# Fitting a helical minibinder to a fungal cell wall galactomannoprotein

How does a small protein cover a surface that is both oily and acidic? This site, on a cell wall galactomannoprotein from Cordycipitaceae, runs along helices that mix valines, leucines and aromatic rings with aspartates and glutamates. Nonpolar groups favor burial, while charged ones need water or a polar partner. The effects on binding described here may be plausible, but they and the structures are predictions, not measurements.

The target, possibly one domain of the full protein: MRIHTLIPLLVAPALGHLWQRDGGSIIDSISSISTELSAMSAALDKIQGPDDAQAAVDFQNQATQLQTDLQTVTDSVKNSAAFDDEQSSAVAYSVVGITDVTYAVLGKVAAKRDVFDKLGGSAITGLVHDELQGLQNSTMGFGAALTGKFVKTVQDVAPLLLSSLEFHFYETIQVYASS

The starting binder, with two helices in 74 residues: MKYSDEQKEKLYERLKKKEEIVGKVIDSIIEKFLEKKKNDDDDDDDEEEKLLKFIMEFAEKMMKEFEEKMKKLQ

Predicted structure:
Amino acid sequence: MRIHTLIPLLVAPALGHLWQRDGGSIIDSISSISTELSAMSAALDKIQGPDDAQAAVDFQNQATQLQTDLQTVTDSVKNSAAFDDEQSSAVAYSVVGITDVTYAVLGKVAAKRDVFDKLGGSAITGLVHDELQGLQNSTMGFGAALTGKFVKTVQDVAPLLLSSLEFHFYETIQVYASS
Amino acid sequence: MKYSDEQKEKLYERLKKKEEIVGKVIDSIIEKFLEKKKNDDDDDDDEEEKLLKFIMEFAEKMMKEFEEKMKKLQ
Repeated sequence: MRIHTLIPLLVAPALGHLWQRDGGSIIDSISSISTELSAMSAALDKIQGPDDAQAAVDFQNQATQLQTDLQTVTDSVKNSAAFDDEQSSAVAYSVVGITDVTYAVLGKVAAKRDVFDKLGGSAITGLVHDELQGLQNSTMGFGAALTGKFVKTVQDVAPLLLSSLEFHFYETIQVYASS
Repeated sequence: MKYSDEQKEKLYERLKKKEEIVGKVIDSIIEKFLEKKKNDDDDDDDEEEKLLKFIMEFAEKMMKEFEEKMKKLQ
């Protein structure tokens, strides 16, 4: 009468654990991105004048690495199963949790515009402008991929974070668009 | 202070559009809270409610930031 239901029940808990691990892998990737942003923030602090070319190179390499890592985690999200309630909450907490360091980095990039100009004029400020656009595209792409995987409750609030990210990038990019 | 008048207008317009989106999300969260209050769930360890409260705090900080930035752009 119930023999068939016992076997499916044993399998279902194992599948639930696999999806938790996939969500945990995405959270681990977000934690790594937070570490990269902290390193970029520290590198920006070392760029104080025209003699700090190596620190500027280090920052540019870190920005390229961050773009690559954002693209990699975005591909992981796109290949993931839809997030359940717990996974959606955990990922949402993690993404909101890195906004402070993200906006600190963007604010420092904006504040360093004149230092970059002294380092190499429009050649350097143009590279920073291009890097910011690339980072904006990769970050917004990551946010869009996450939004597609969230349960509806989290999906419905995603425009809040996306709007915040887009404006902070737009504001910083405008600093490098001025002449 | 390197923004031209034209750049200030672009920033203000963009910020106002983003403020509108954030405001709609805030309204949606408030509606969910009012629906939960009417249902009167007593013993509630609701992880959804905890997340929405966390998001609301973030949204309110953002709205204050946007309003401050718009004042400075005028």

Each step changes the reference, meaning the best design so far, and is compared with it. All changes are in the binder, and residues numbered above 74 belong to the target.

## Step 1: Glutamine in place of Leu11, valine of Leu15, leucine of Phe66, methionine of Lys69

Leu11, Leu15 and Lys69 surround the target's Phe167, which Phe66 grazes. Leu11 also meets Tyr170, Glu171 and Gln174, and Lys69 pairs with Glu171. The variant is far less likely to bind, by the model, which finds no reliable placement for it. Poorer cover for Phe167 may be responsible, but no single change is isolated.

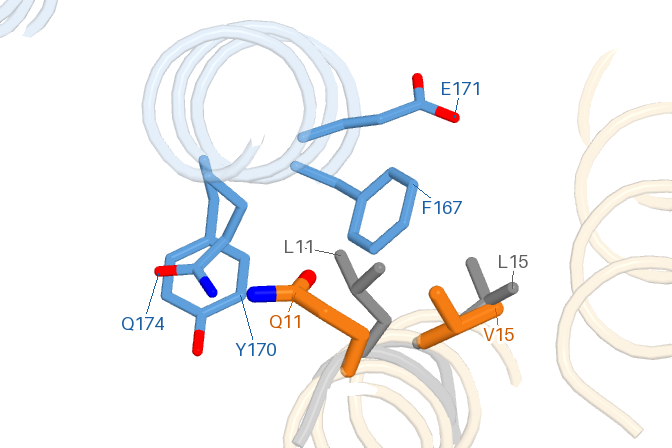
Glutamine in place of Leu11 and valine of Leu15, overlaid on the reference pose near Phe167 and Tyr170, with old side chains gray, new ones orange and target residues blue. Throughout, dashed lines are the polar contacts of just the one model drawn; the text goes by what most predictions agree on, which may be fewer bonds.

## Step 2: Histidine in place of Lys2, isoleucine of Leu11, lysine of Val25, isoleucine of Phe58

Lys2 has no steady partner, Leu11 lies by Phe167, Val25 rests on Val157 and Leu160, and Phe58 touches Val96, Thr99, Leu160 and Leu161. Predicted binding is much weaker, and the binder's position becomes uncertain. A charge against nonpolar residues and the loss of a ring could both contribute.

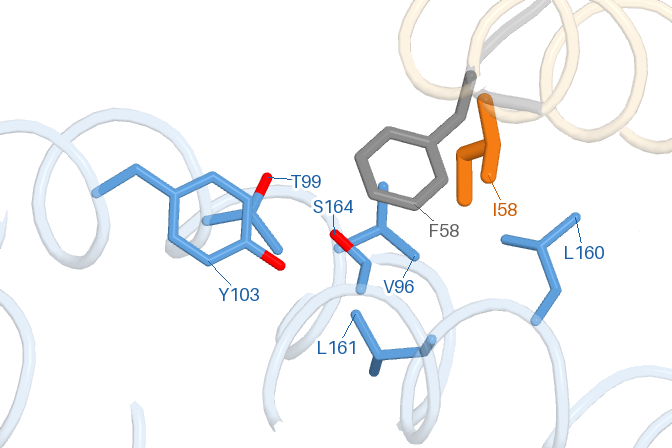
Isoleucine in place of Phe58, overlaid on the reference pose near Val96, Leu160 and Leu161.

## Step 3: Leucine in place of Lys10, arginine of Leu15, phenylalanine of Leu51, glutamine of Ile55

Lys10 brushes Tyr170, Leu15 meets Phe167, Leu51 lies against Ser89 and Tyr93, and Ile55 touches Val157. The model finds binding far less likely and settles on no clear arrangement. Arginine and glutamine both bring polar groups to nonpolar contacts, a possible cause.

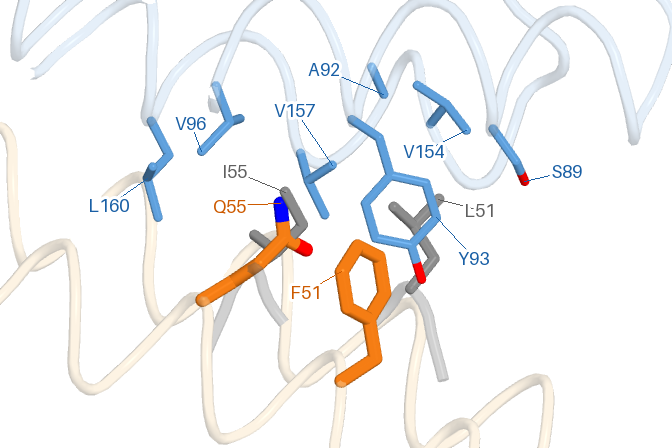
Phenylalanine in place of Leu51 and glutamine of Ile55, overlaid on the reference pose near Tyr93 and Val157.

## Step 4: Glycine in place of Phe58, glutamate of Ala59

Both residues contact Leu160 from the second helix, and Phe58 reaches across to Val96. This variant is predicted to bind much more weakly, with no dependable geometry. Glycine removes the ring and tends to loosen helices, while glutamate puts charge beside a leucine. Either could be costly.

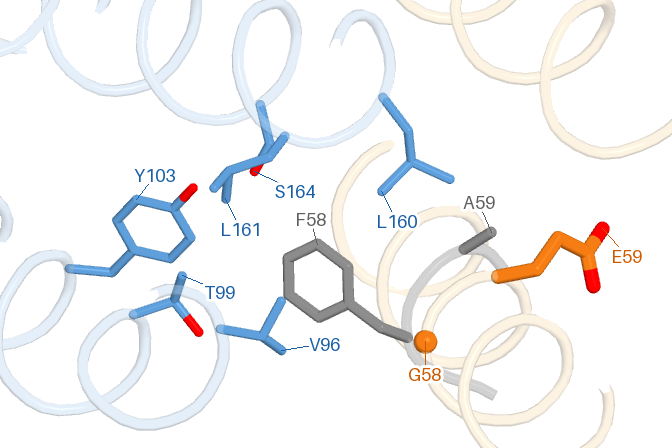
Glycine in place of Phe58 and glutamate of Ala59, overlaid on the reference pose near Val96 and Leu160.

## Step 5: Methionine in place of Phe58

Phe58 spans from Val96 and Thr99 to Leu160 and Leu161. With methionine, the design is predicted to bind more weakly. Met58 keeps only Val96 and Leu160, although the binder's Met62 picks up Leu161. A flexible chain apparently fills this space less well than a broad ring.

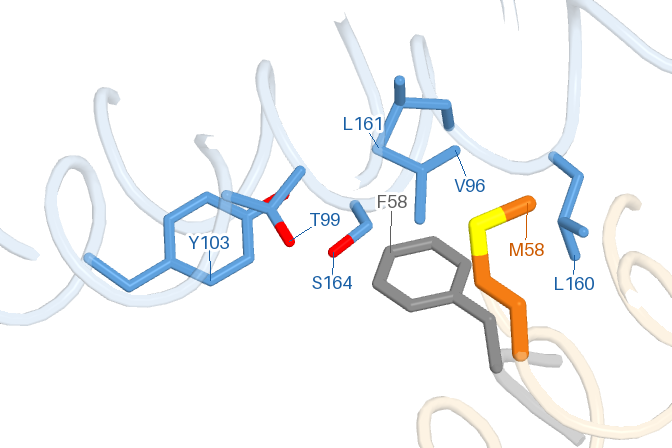
Methionine in place of Phe58, near Val96, Thr99, Leu160 and Leu161.

## Step 6: Glutamine in place of Arg14, tyrosine of Leu15

On the first helix, Arg14 forms a salt bridge with Glu166 and lies against Phe167 and Tyr170. Leu15 also touches Phe167. Binding becomes far less likely, by the model. Both new residues keep their aromatic neighbors, but the bridge disappears. The cost could lie there, in glutamine's polar tip or in tyrosine's bulk.

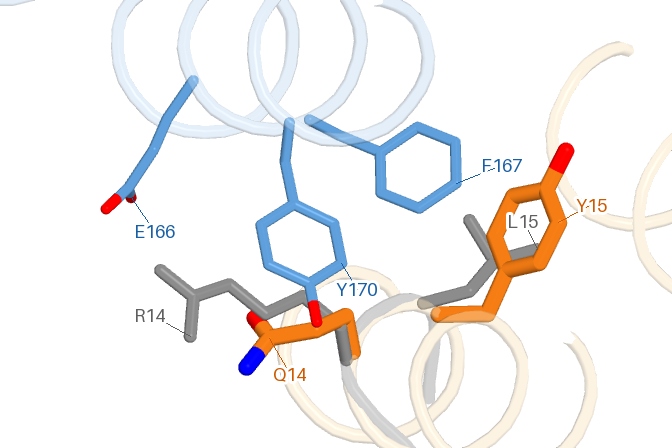
Glutamine in place of Arg14 and tyrosine of Leu15, near Glu166, Phe167 and Tyr170.

## Step 7: Tyrosine in place of Arg14

Here Arg14, the partner of Glu166, Phe167 and Tyr170, changes alone. The prediction is much weaker binding. Tyr14 keeps these neighbors and hydrogen-bonds to Glu166, while Phe167 loses contact with the binder's Leu11 and gains it with Phe66. The rigid ring may disturb the packing around Phe167.

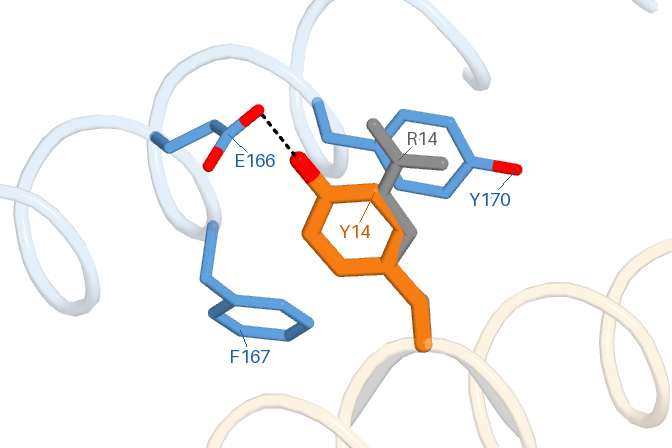
Tyrosine in place of Arg14, near Glu166, Phe167 and Tyr170.

## Step 8: Leucine in place of Ile21

Ile21, on the first helix, rests on Pro159. The leucine variant is predicted to bind more weakly. Leu21 touches the same proline, so the contacts do not explain the loss.

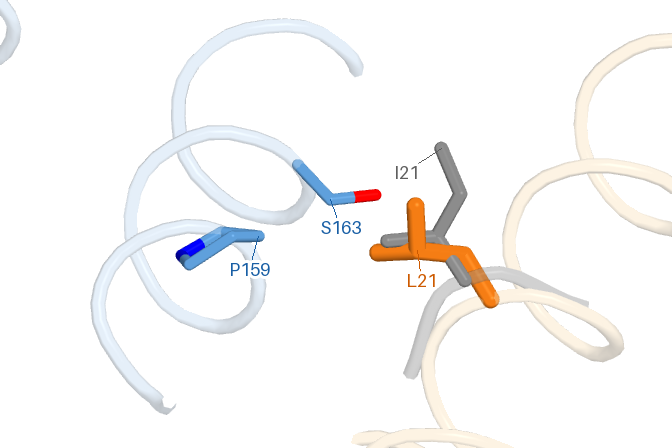
Leucine in place of Ile21, near Pro159 and Ser163.

## Step 9: Tryptophan in place of Gln7, histidine of Leu11, aspartate of Glu48, arginine of Leu52

Gln7 skims Gln174 and Ser178, and Leu11 sits against Phe167 and Tyr170. Glu48 hydrogen-bonds to Thr153, which Leu52 also touches. By the model, this combination is far less likely to bind, and no convincing complex emerges. Both ends of the interface change together, obscuring the cause.

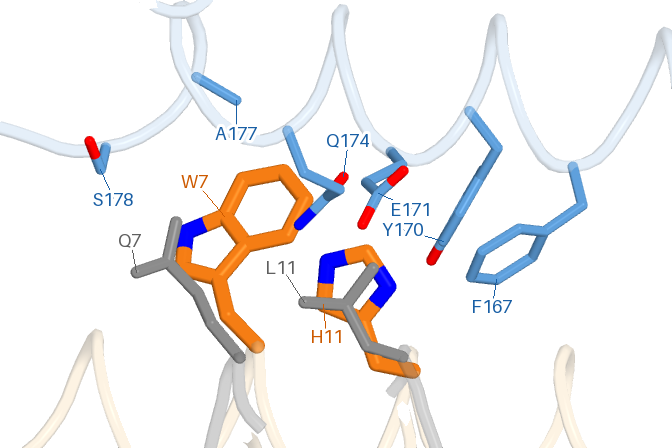
Histidine in place of Leu11 and tryptophan of Gln7, overlaid on the reference pose near Tyr170 and Gln174.

## Step 10: Leucine in place of Met1, methionine of Ser28

Neither the terminal Met1 nor Ser28, on the first helix, touches the target steadily. The variant is predicted to bind more tightly and becomes the reference. Met28 now reaches Asp156, while Leu1 stays free. The longer side chain at 28 plausibly extends the interface, though the changes are not tested separately.

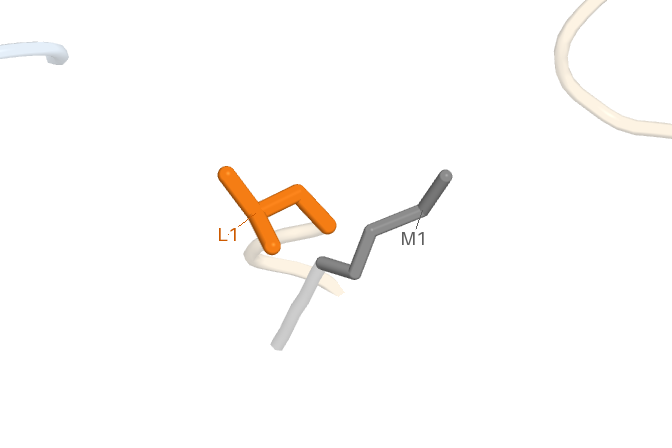
Leucine in place of Met1, with no target residue close enough to draw.

## Step 11: Phenylalanine in place of Ile55

Ile55, on the second helix, contacts Val157. Predicted binding is tighter, and the change is carried forward. Phe55 touches Ala92, Val96, Val157 and Leu160, suggesting that the ring fills nonpolar space beyond isoleucine's reach. Other contacts shift too: Leu51 gains Val154, while Ile21 draws back from Pro159 and Phe58 from Thr99.

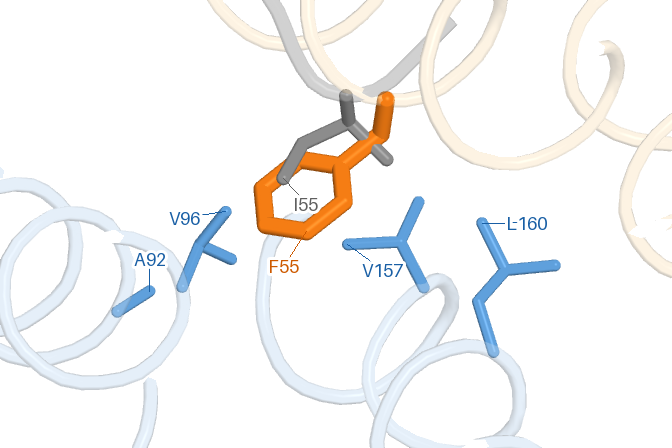
Phenylalanine in place of Ile55, near Ala92, Val96, Val157 and Leu160.

## Step 12: Glutamate in place of Ile21, tyrosine of Glu48

Ile21 now only grazes Pro159 and Ser163, and Glu48 hydrogen-bonds to Thr153. The design is predicted to bind more weakly. Glu21 gains a hydrogen bond to Ser163, Tyr48 touches Thr153 without one, and the binder's Tyr3 and Leu11 lose Gln174. The new bond may not repay those losses.

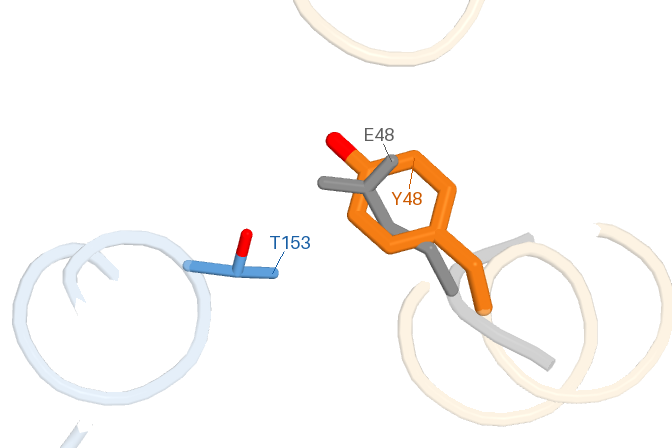
Tyrosine in place of Glu48, near Thr153.

## Step 13: Histidine in place of Phe55, isoleucine of Glu57, isoleucine of Phe66, leucine of Lys69

Phe55 sits among Ala92, Val96, Val157 and Leu160, while Glu57 has no steady contact. Phe66 brushes Phe167, and Lys69 touches that ring and pairs with Glu171. The model rates binding far less likely and cannot place the binder reliably. Polar histidine in a nonpolar patch and the removal of lysine's charge are both suspects.

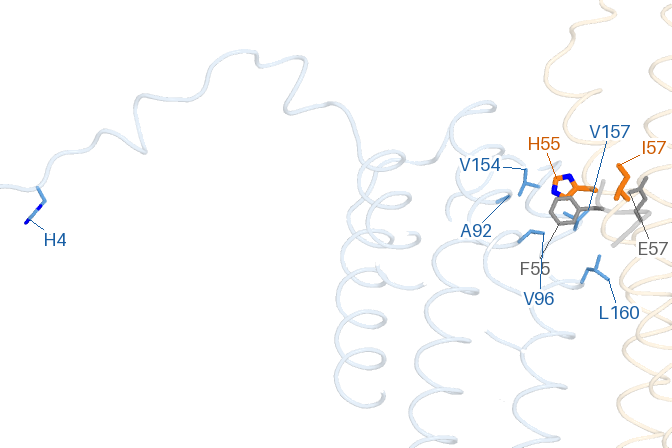
Histidine in place of Phe55 and isoleucine of Glu57, with Ala92, Val96, Val157 and Leu160.

## Step 14: Tyrosine in place of Val22, Glu65 and Lys69, glutamine of Phe54

Val22 meets Leu160, and Phe54 lies on Tyr93 and Val96. Glu65 hydrogen-bonds to His168, and Lys69 bridges to Glu171. Much weaker binding is predicted, with no trustworthy structure for the complex. Crowding by the tyrosines, lost polar pairs or the missing Phe54 ring could each matter.

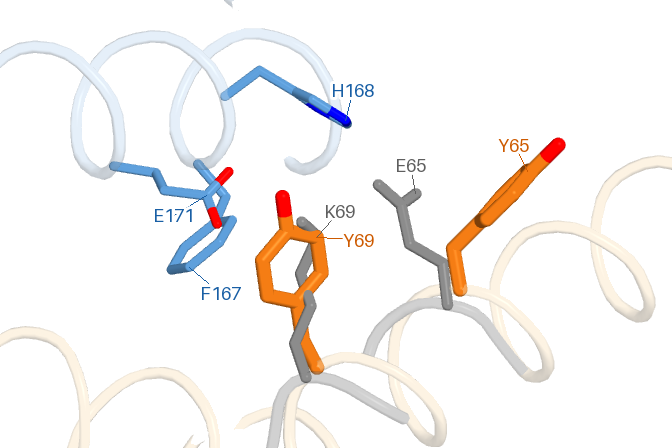
Tyrosine in place of Lys69 and Glu65, overlaid on the reference pose near Phe167, His168 and Glu171.

## Step 15: Isoleucine in place of Glu19, glycine of Asp40, phenylalanine of Leu51, valine of Met62

Glu19 and the loop residue Asp40 have no steady target partners. Leu51 touches Ser89, Tyr93 and Val154, and Met62 touches Leu160, Ser163 and Ser164. This variant is predicted to bind more tightly, so all four changes enter the reference.

Phe51 adds Thr153 and Val157 to leucine's contacts, Val62 keeps Leu160 and Ser164, and Phe55 trades Leu160 for Tyr93. Broader aromatic packing is a reasonable explanation, but Phe51 cannot take sole credit. It also appears in step 3, where its companions may have masked any benefit.

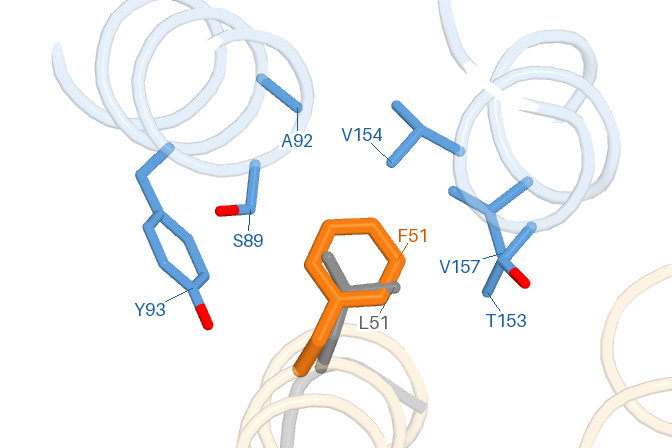
Phenylalanine in place of Leu51, near Ser89, Tyr93, Thr153, Val154 and Val157.

## Step 16: Leucine in place of Arg14 and Met70

Arg14 still pairs with Glu166 and lies on Phe167 and Tyr170, whereas Met70 makes no lasting contact. Predicted binding is about the same, and the reference stays. Leu14 keeps the aromatic contacts without the salt bridge, and the binder's Gln7 gains contacts with Gln174 and Ser178. Fit against the rings may therefore matter more than charge at position 14.

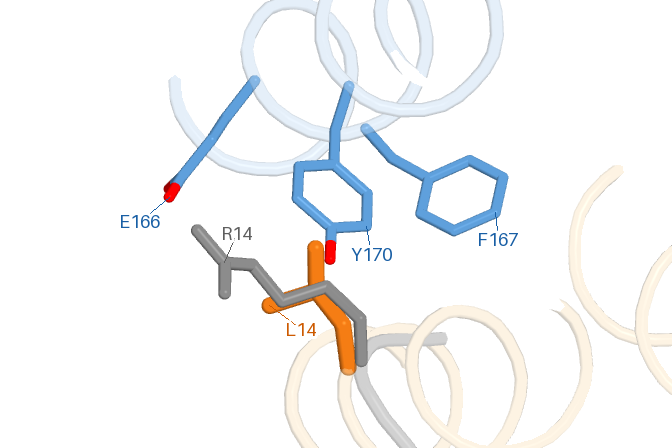
Leucine in place of Arg14, near Glu166, Phe167 and Tyr170.

## Step 17: Histidine in place of Gln7 and Phe54, leucine of Ile21, tyrosine of Phe58

Gln7 hydrogen-bonds to the backbone of Gln174, and Ile21 is back on Pro159. Phe54 covers Tyr93 and Val96, and Phe58 meets Val96, Leu160 and Leu161. The variant is far less likely to bind, by the model. His7 touches Ser178 but lacks the hydrogen bond, His54 loses Val96, and Leu21 and Tyr58 keep their partners. Several costs probably add up, including the one seen for Leu21 alone.

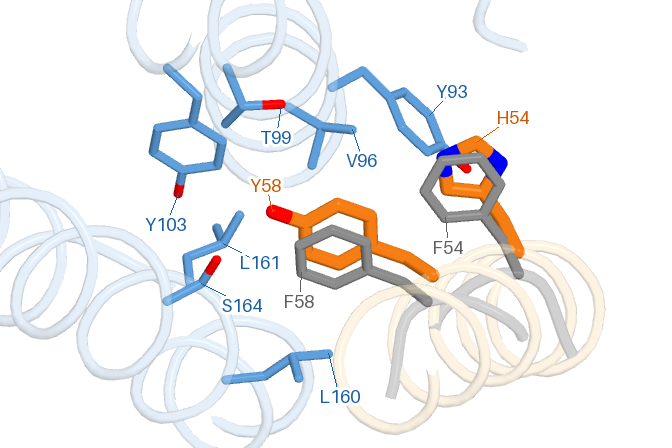
Tyrosine in place of Phe58 and histidine of Phe54, near Tyr93, Val96, Leu160 and Leu161.

## Step 18: Asparagine in place of Lys10

Lys10 only skims Tyr170 and Gln174. Predicted binding is essentially unchanged, and the change is not kept. Asn10 still brushes Tyr170, consistent with a peripheral position that contributes little.

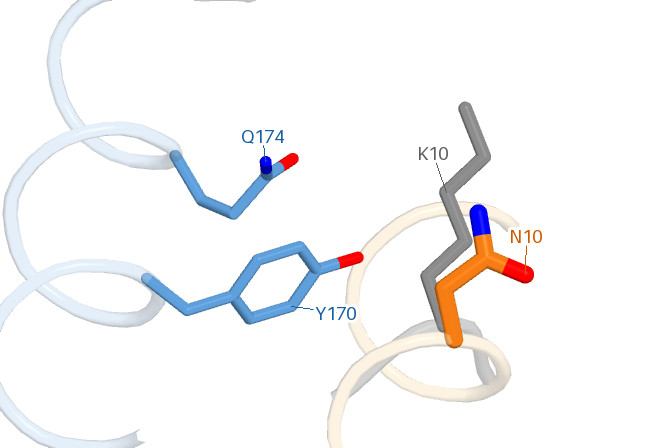
Asparagine in place of Lys10, near Tyr170 and Gln174.

## The resulting design

The best design is the reference from step 15, which is predicted to bind far more tightly than the start and has a confidently modelled interface. It carries Leu1, Ile19, Met28, Gly40, Phe51, Phe55 and Val62.

Its sequence: LKYSDEQKEKLYERLKKKIEIVGKVIDMIIEKFLEKKKNGDDDDDDEEEKFLKFFMEFAEKVMKEFEEKMKKLQ

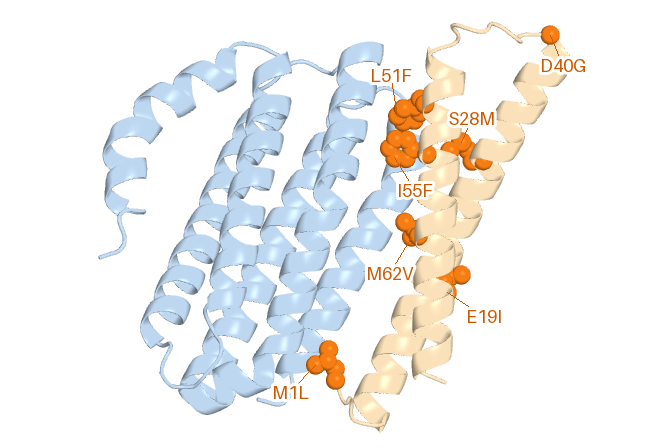
The whole final complex, with the target pale blue, the binder pale orange and side chains that differ from the start as orange spheres.

## What this target wants from a binder

The predictions favor broad nonpolar cover of the target's Tyr93, Val96, Val157 and Leu160. Phenylalanines at binder positions 51, 54, 55 and 58 supply it, and single changes support the ring at 55 and 58. Val22, Val25, Ala59 and Val62 add smaller side chains, Met28 reaches Asp156, and position 21 prefers isoleucine to leucine.

Around the target's Phe167 and Tyr170, the favored designs keep leucines at 11 and 15. Position 14 accommodates arginine or, apparently, leucine, but tyrosine is strongly disfavored. These designs also retain the binder's polar links from Lys18 to Glu166, Glu48 to Thr153, Glu65 to His168 and Lys69 to Glu171, though none is tested alone.

The predictions argue against shrinking Phe58 and, on the less direct evidence of combined changes, against polar or charged side chains at nonpolar contacts such as 11, 15, 25, 54, 55 and 59.